The binder covers a stretch of β-strands and adjoining loops on a bacterial Ig-like domain-containing protein from Pseudomonas. Leucines, threonines and a phenylalanine provide surface for nonpolar packing, while glutamines, asparagines and exposed backbone offer hydrogen bonds.

The target sequence is: MVTSQGDDNMATSTQELKAPKIDEPSEGARVENQVRFKGAGVPGATVQITKVEDQHLVLTTLVLADGTWAGTANENLEGLITVSAFQTLNQNTSPASPHRKFTVK

The starting binder, a nanobody, is: EVQLQESGGGLVQAGGSLRLSCAASGSISGNVIYGWYRQAPGKQREVVAVIDSNRQTNYVDSVKGRFTISRDNAKNTVYLQMNSLKPEDTAVYYCNVLEVNLRKFSEWGKGTLVTVSS

All structures here are modeled, so every effect on binding is a prediction rather than a measurement. Residues are numbered sequentially along each chain, without an antibody numbering scheme.

Initially, the binder's CDR2 loop lies along target L57, T60, T61 and L62, while CDR3 covers target F86, T88, Q91 and T93. In CDR1, I33 rests against target Q48 and L57. All mutations are in the binder, and each variant is compared with the baseline, the best design so far.

The first variant combines N58→L and Y59→L in CDR2 with N96→D and R103→H in CDR3. Predicted binding is greatly reduced. Binder D96 gains a hydrogen bond to target Q91, but binder positions 58, 103 and 108 lose theirs to target T60, T93 and Q91, respectively. The net loss of polar contacts may be responsible, though no single mutation can be blamed.

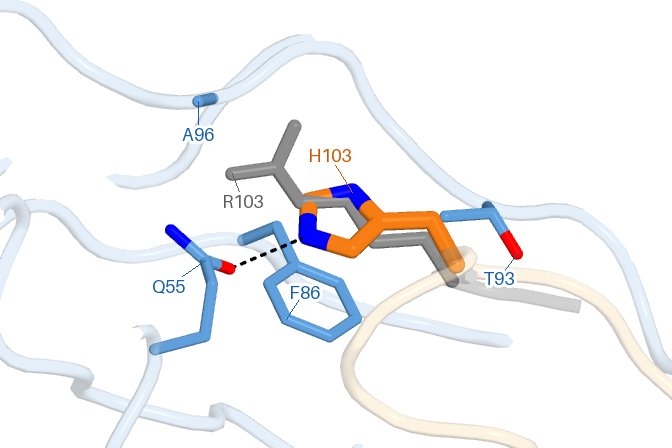
R103→H is shown near target Q55, F86, T93 and A96, with the old side chain gray, the new one orange and target residues blue. Each close-up shows one of several predicted models, with close polar atoms joined by dashes; the description keeps to bonds found in a majority of the models.

D52→F, in CDR2, gives a large predicted loss. The aspartate sits against target L57 and T60 and hydrogen bonds to the latter; with phenylalanine, the binder cannot be placed reliably. A bulky ring unable to make that bond probably suits this site poorly.

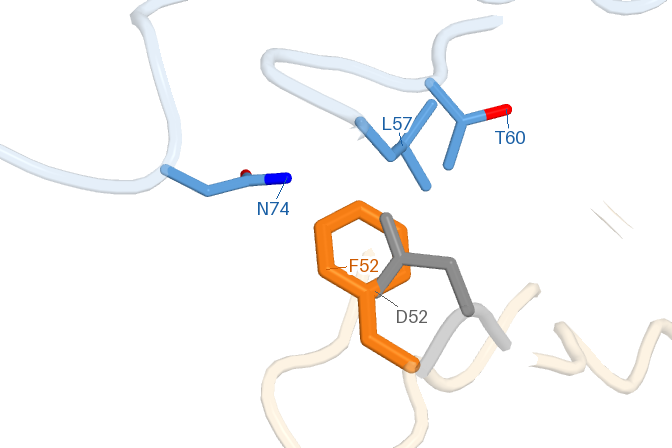
D52→F is shown with target L57, T60 and N74.

With N54→W, also in CDR2, predicted binding is reduced. Like asparagine, tryptophan touches target N74 and bonds to the backbone of target L57, and it adds packing on target H56. However, binder D52 loses its bond to target T60 without a replacement, suggesting that the large ring disturbs its neighbors.

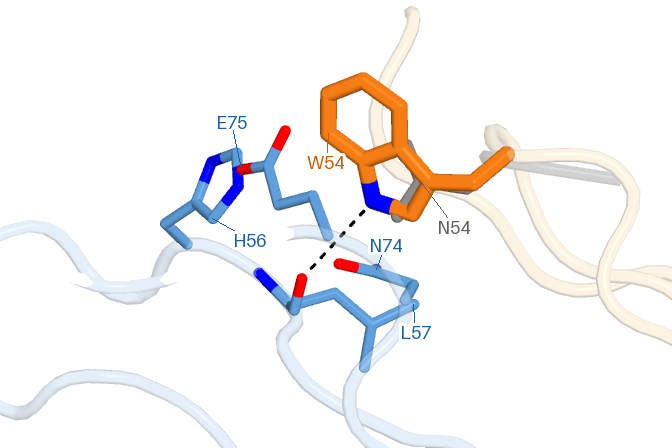
N54→W appears beside target H56, L57, N74 and E75.

Y59→F leaves predicted binding essentially unchanged. Either ring only grazes target L62, so the tyrosine hydroxyl appears to contribute little. The starting design remains the baseline.

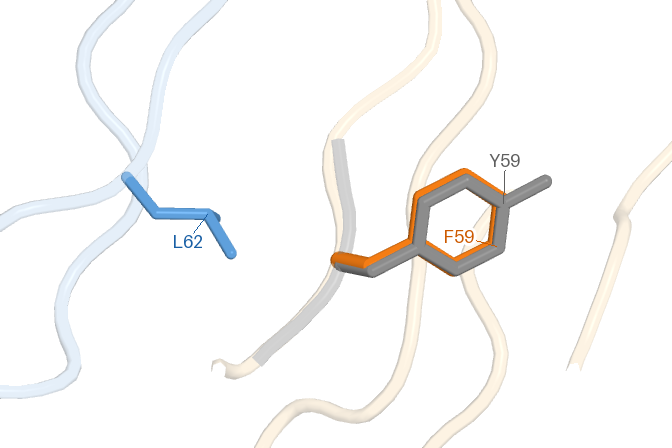
Y59→F is drawn with target L62.

The next variant spans all three CDRs with I33→F, D52→S, R103→K and F105→Y, and the predicted loss is large. The original residues contact target Q48, L57, T60, F86, T88, Q91 and T93. The variant has no dependable bound model, so the cause cannot be traced.

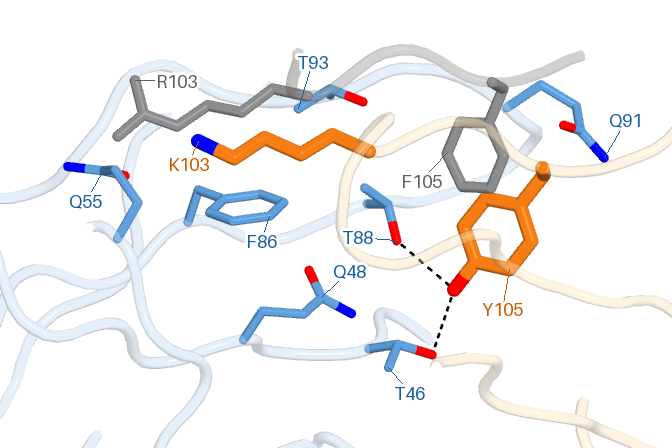
F105→Y and R103→K are shown among target residues including F86, T88, Q91 and T93.

F105→I, in CDR3, improves predicted binding. Isoleucine packs against target T88 and Q91 as phenylalanine does, and binder V50 gains contact with target L62. The smaller, branched side chain may let the binder settle more favorably while keeping its nonpolar contact. This variant becomes the baseline.

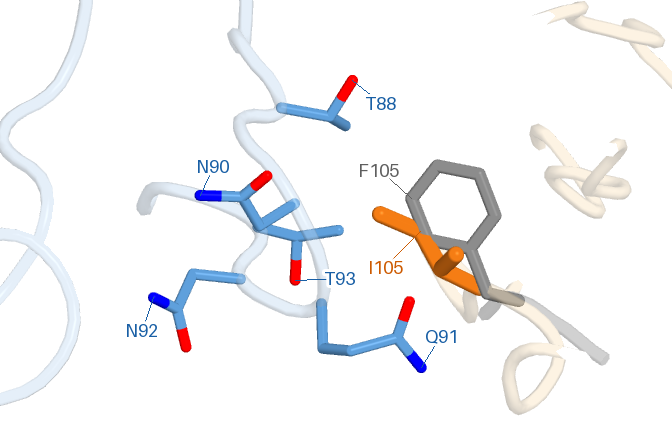
F105→I is shown with target T88, N90, Q91, N92 and T93.

Combining D52→E, N58→L, R103→S and I105→L sharply reduces predicted binding. In the baseline, binder D52 and N58 both hydrogen bond to target T60. Lengthening one and making the other nonpolar could disrupt that pairing, but the new complex is too uncertain to confirm it.

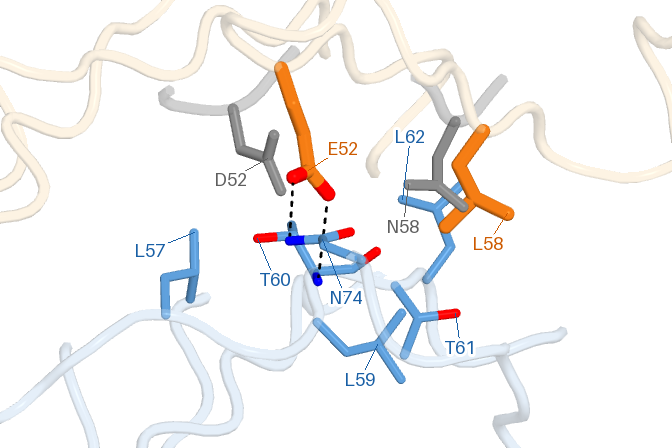
D52→E and N58→L appear with target L57, L59, T60, T61, L62 and N74.

D52→S, Y59→G, R103→A and I105→Y together bring a large predicted loss, and no trustworthy bound arrangement emerges. Shorter side chains could give up packing on target L57, T60 and F86, while tyrosine returns bulk beside target T88. These possibilities cannot be separated.

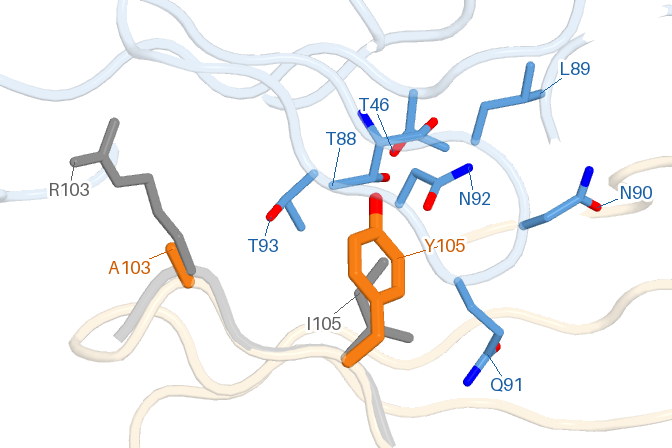
I105→Y and R103→A are shown near target T88, Q91 and T93, with the variant laid onto the earlier design's pose.

With V50→L, L98→Q, R103→H and I105→F, predicted binding is greatly reduced. Baseline V50 meets target L62, and binder L98 lies against target Q48, F86 and T88. A polar glutamine may suit the latter patch poorly, although the variant's uncertain placement leaves its contacts unknown.

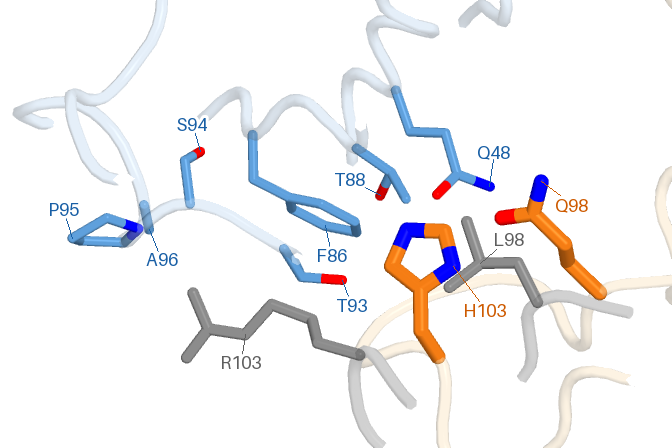
R103→H and L98→Q are drawn among target residues including Q48, F86, T88 and T93.

N31→S, in CDR1, makes little difference to predicted binding. Faint contacts with target Q55 and L57 fade, and binder N54 loses its bond to the backbone of target L57. Neither feature seems essential, and the baseline keeps N31.

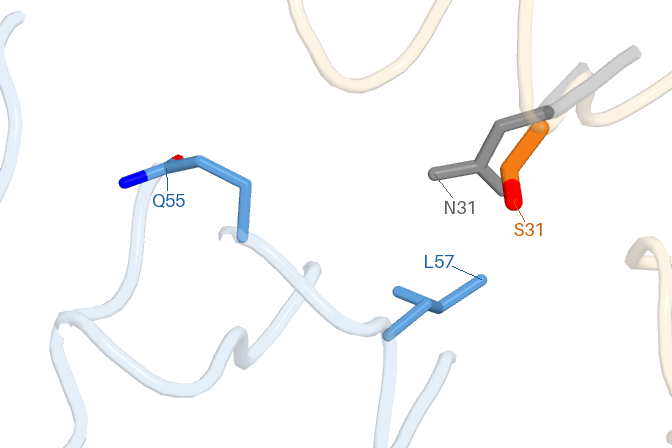
N31→S is shown with target Q55 and L57.

A variant carrying S53→N in CDR2 and N101→V, I105→V and S106→N in CDR3 shows a predicted loss. Valine at binder position 105 no longer holds contact with target T88 and Q91, perhaps because it is one carbon shorter. Binder V101 only brushes target Q55, and position 106 trades a bond to target Q91 for one to the backbone of target N90. Meanwhile binder D52 leaves target L57 and T60 to bond with target N74, which also gains contacts from binder N54 and Q56.

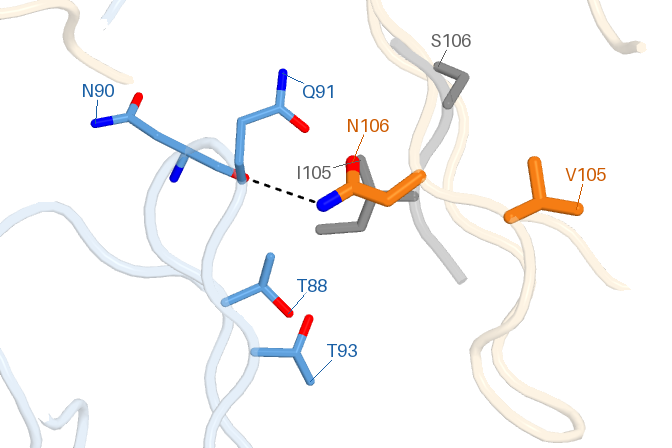
I105→V and S106→N appear with target T88, N90, Q91 and T93, with the old binder laid onto the new pose.

A variant carrying I33→V, S53→N, N54→V and N101→S shows a predicted gain. Binder V33 keeps contact with target T60 but gives up target Q48 and L57. Binder V54 still rests on target N74 without the bond to target L57, and binder N53 and S101 make only light contacts. Binder D52 again moves its hydrogen bond from target T60 to N74, where binder Q56 now packs too.

Much the same rearrangement accompanies the preceding loss, so it cannot explain the gain alone. Keeping binder I105 and S106 may distinguish the two, but the contacts do not single out a helpful mutation. All four are carried into the new baseline.

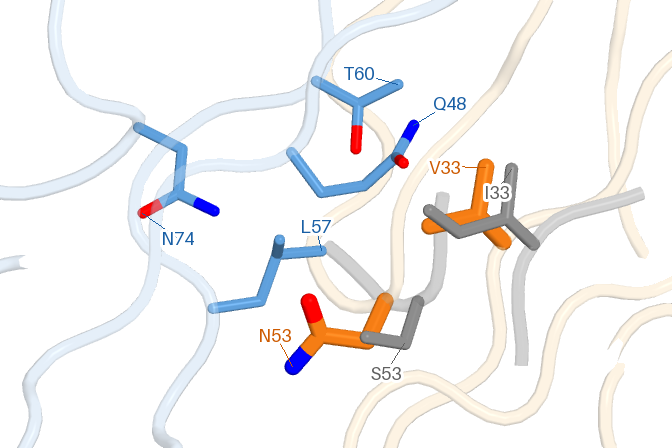
I33→V and S53→N are shown with target Q48, L57, T60 and N74.

Y59→H, L98→P, V100→T and R103→Y produce a large predicted loss. The binder shifts: positions 98, 100 and 103 all leave target F86, with P98 moving to target T60 and T100 to target Q48. CDR2 also loses hydrogen bonds to target N74 and T60. Proline restricts the backbone and threonine adds polarity, which could break up the nonpolar cluster around the target's ring.

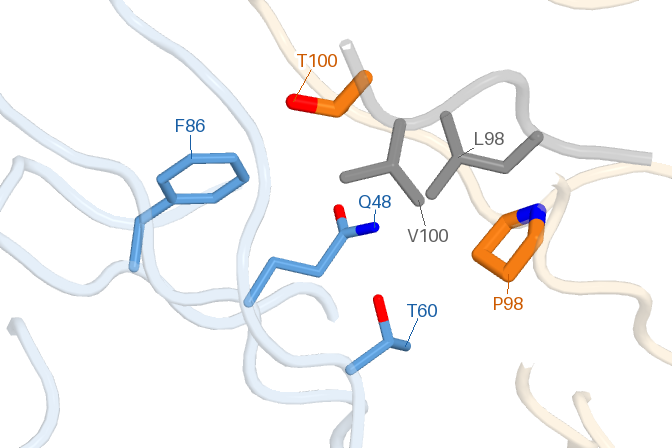
L98→P and V100→T are drawn with target Q48, T60 and F86, with the old binder laid onto the new pose.

R103→L alone reduces predicted binding. Leucine preserves the packing on target F86, but the hydrogen bond from this residue's backbone to target T93 disappears. Because that bond uses the main chain, arginine probably helps indirectly, by favoring a suitable loop shape.

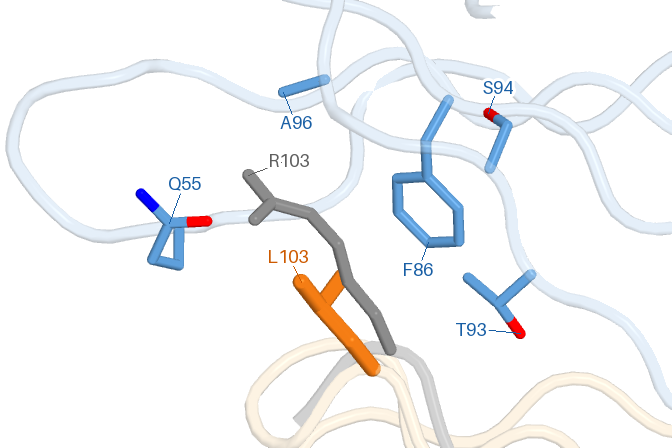
R103→L appears with target Q55, F86, T93, S94 and A96.

After Y59→E, predicted binding is about the same, and the baseline stands. Glutamate skims target L62 just as tyrosine does. Tolerance of both a ring and a charge fits a position at the rim of the interface.

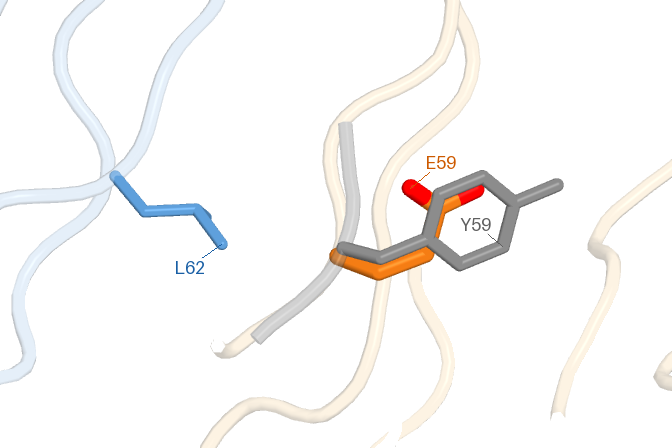
Y59→E is shown beside target L62.

Together, Q56→K, Y59→L, N96→D and R103→W greatly reduce predicted binding. Tryptophan packs against target F86 and A96 and bonds to target Q55, but the bond to target T93 is gone. Binder K56 keeps the bond to the backbone of target T72 while losing contact with target N74. Binder W108 no longer bonds to target Q91, and packing on target T60 and T61 thins. The new contacts apparently fail to offset these scattered losses.

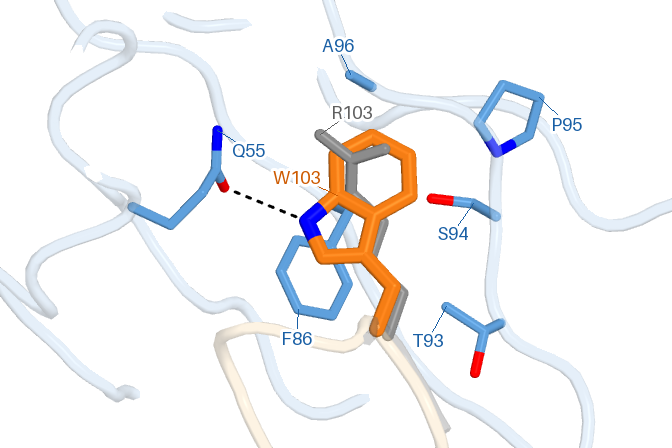
R103→W is drawn among target residues including Q55, F86, T93 and A96.

N31→L, D52→N, N58→A and S106→K leave predicted binding roughly unchanged. Binder L31 gains packing on target H56, and N52 bonds to target T60 instead of N74. Binder A58 still touches target T61 and L62 but loses the bond to the backbone of target T60, which binder Q56 now engages. Binder K106 loses target Q91, while framework R45 gains a bond to target N90, and some packing elsewhere is lost. Gains and losses plausibly cancel, and the mutations are not kept.

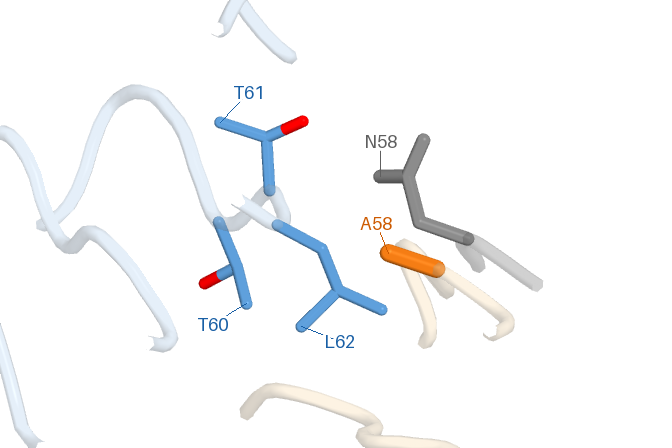
N58→A is shown with target T60, T61 and L62.

The best design overall carries I33→V, S53→N, N54→V, N101→S and F105→I. Its predicted binding is improved over the start, and its interface is modeled with confidence.

Its sequence is: EVQLQESGGGLVQAGGSLRLSCAASGSISGNVVYGWYRQAPGKQREVVAVIDNVRQTNYVDSVKGRFTISRDNAKNTVYLQMNSLKPEDTAVYYCNVLEVSLRKISEWGKGTLVTVSS

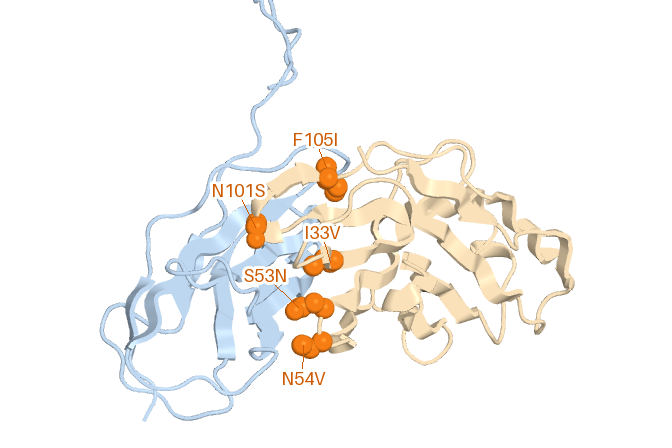
The final complex is shown with the target pale blue, the binder pale orange and side chains that differ from the start as orange spheres.

Against this target, the predictions favor a CDR3 that surrounds target F86 with nonpolar L98 and V100 and with R103, whose backbone bonds to target T93. Isoleucine is preferred at binder position 105, against target T88 and Q91, and is the only gain isolated to one mutation. Nearby, binder S106, E107 and W108 supply hydrogen bonds to target Q91.

On the other side of the interface, the predictions favor compact valines at binder positions 33, 47, 50 and 54, covering target T60, L62 and N74. Among them belong polar side chains: a short one such as aspartate at 52, with Q56 and N58 reaching the target backbone. Binder positions 31 and 59 appear more permissive. The models argue against large aromatic rings at binder positions 52 and 54, against replacing R103 and, on the weaker evidence of combined mutations, against polar residues or proline at 98.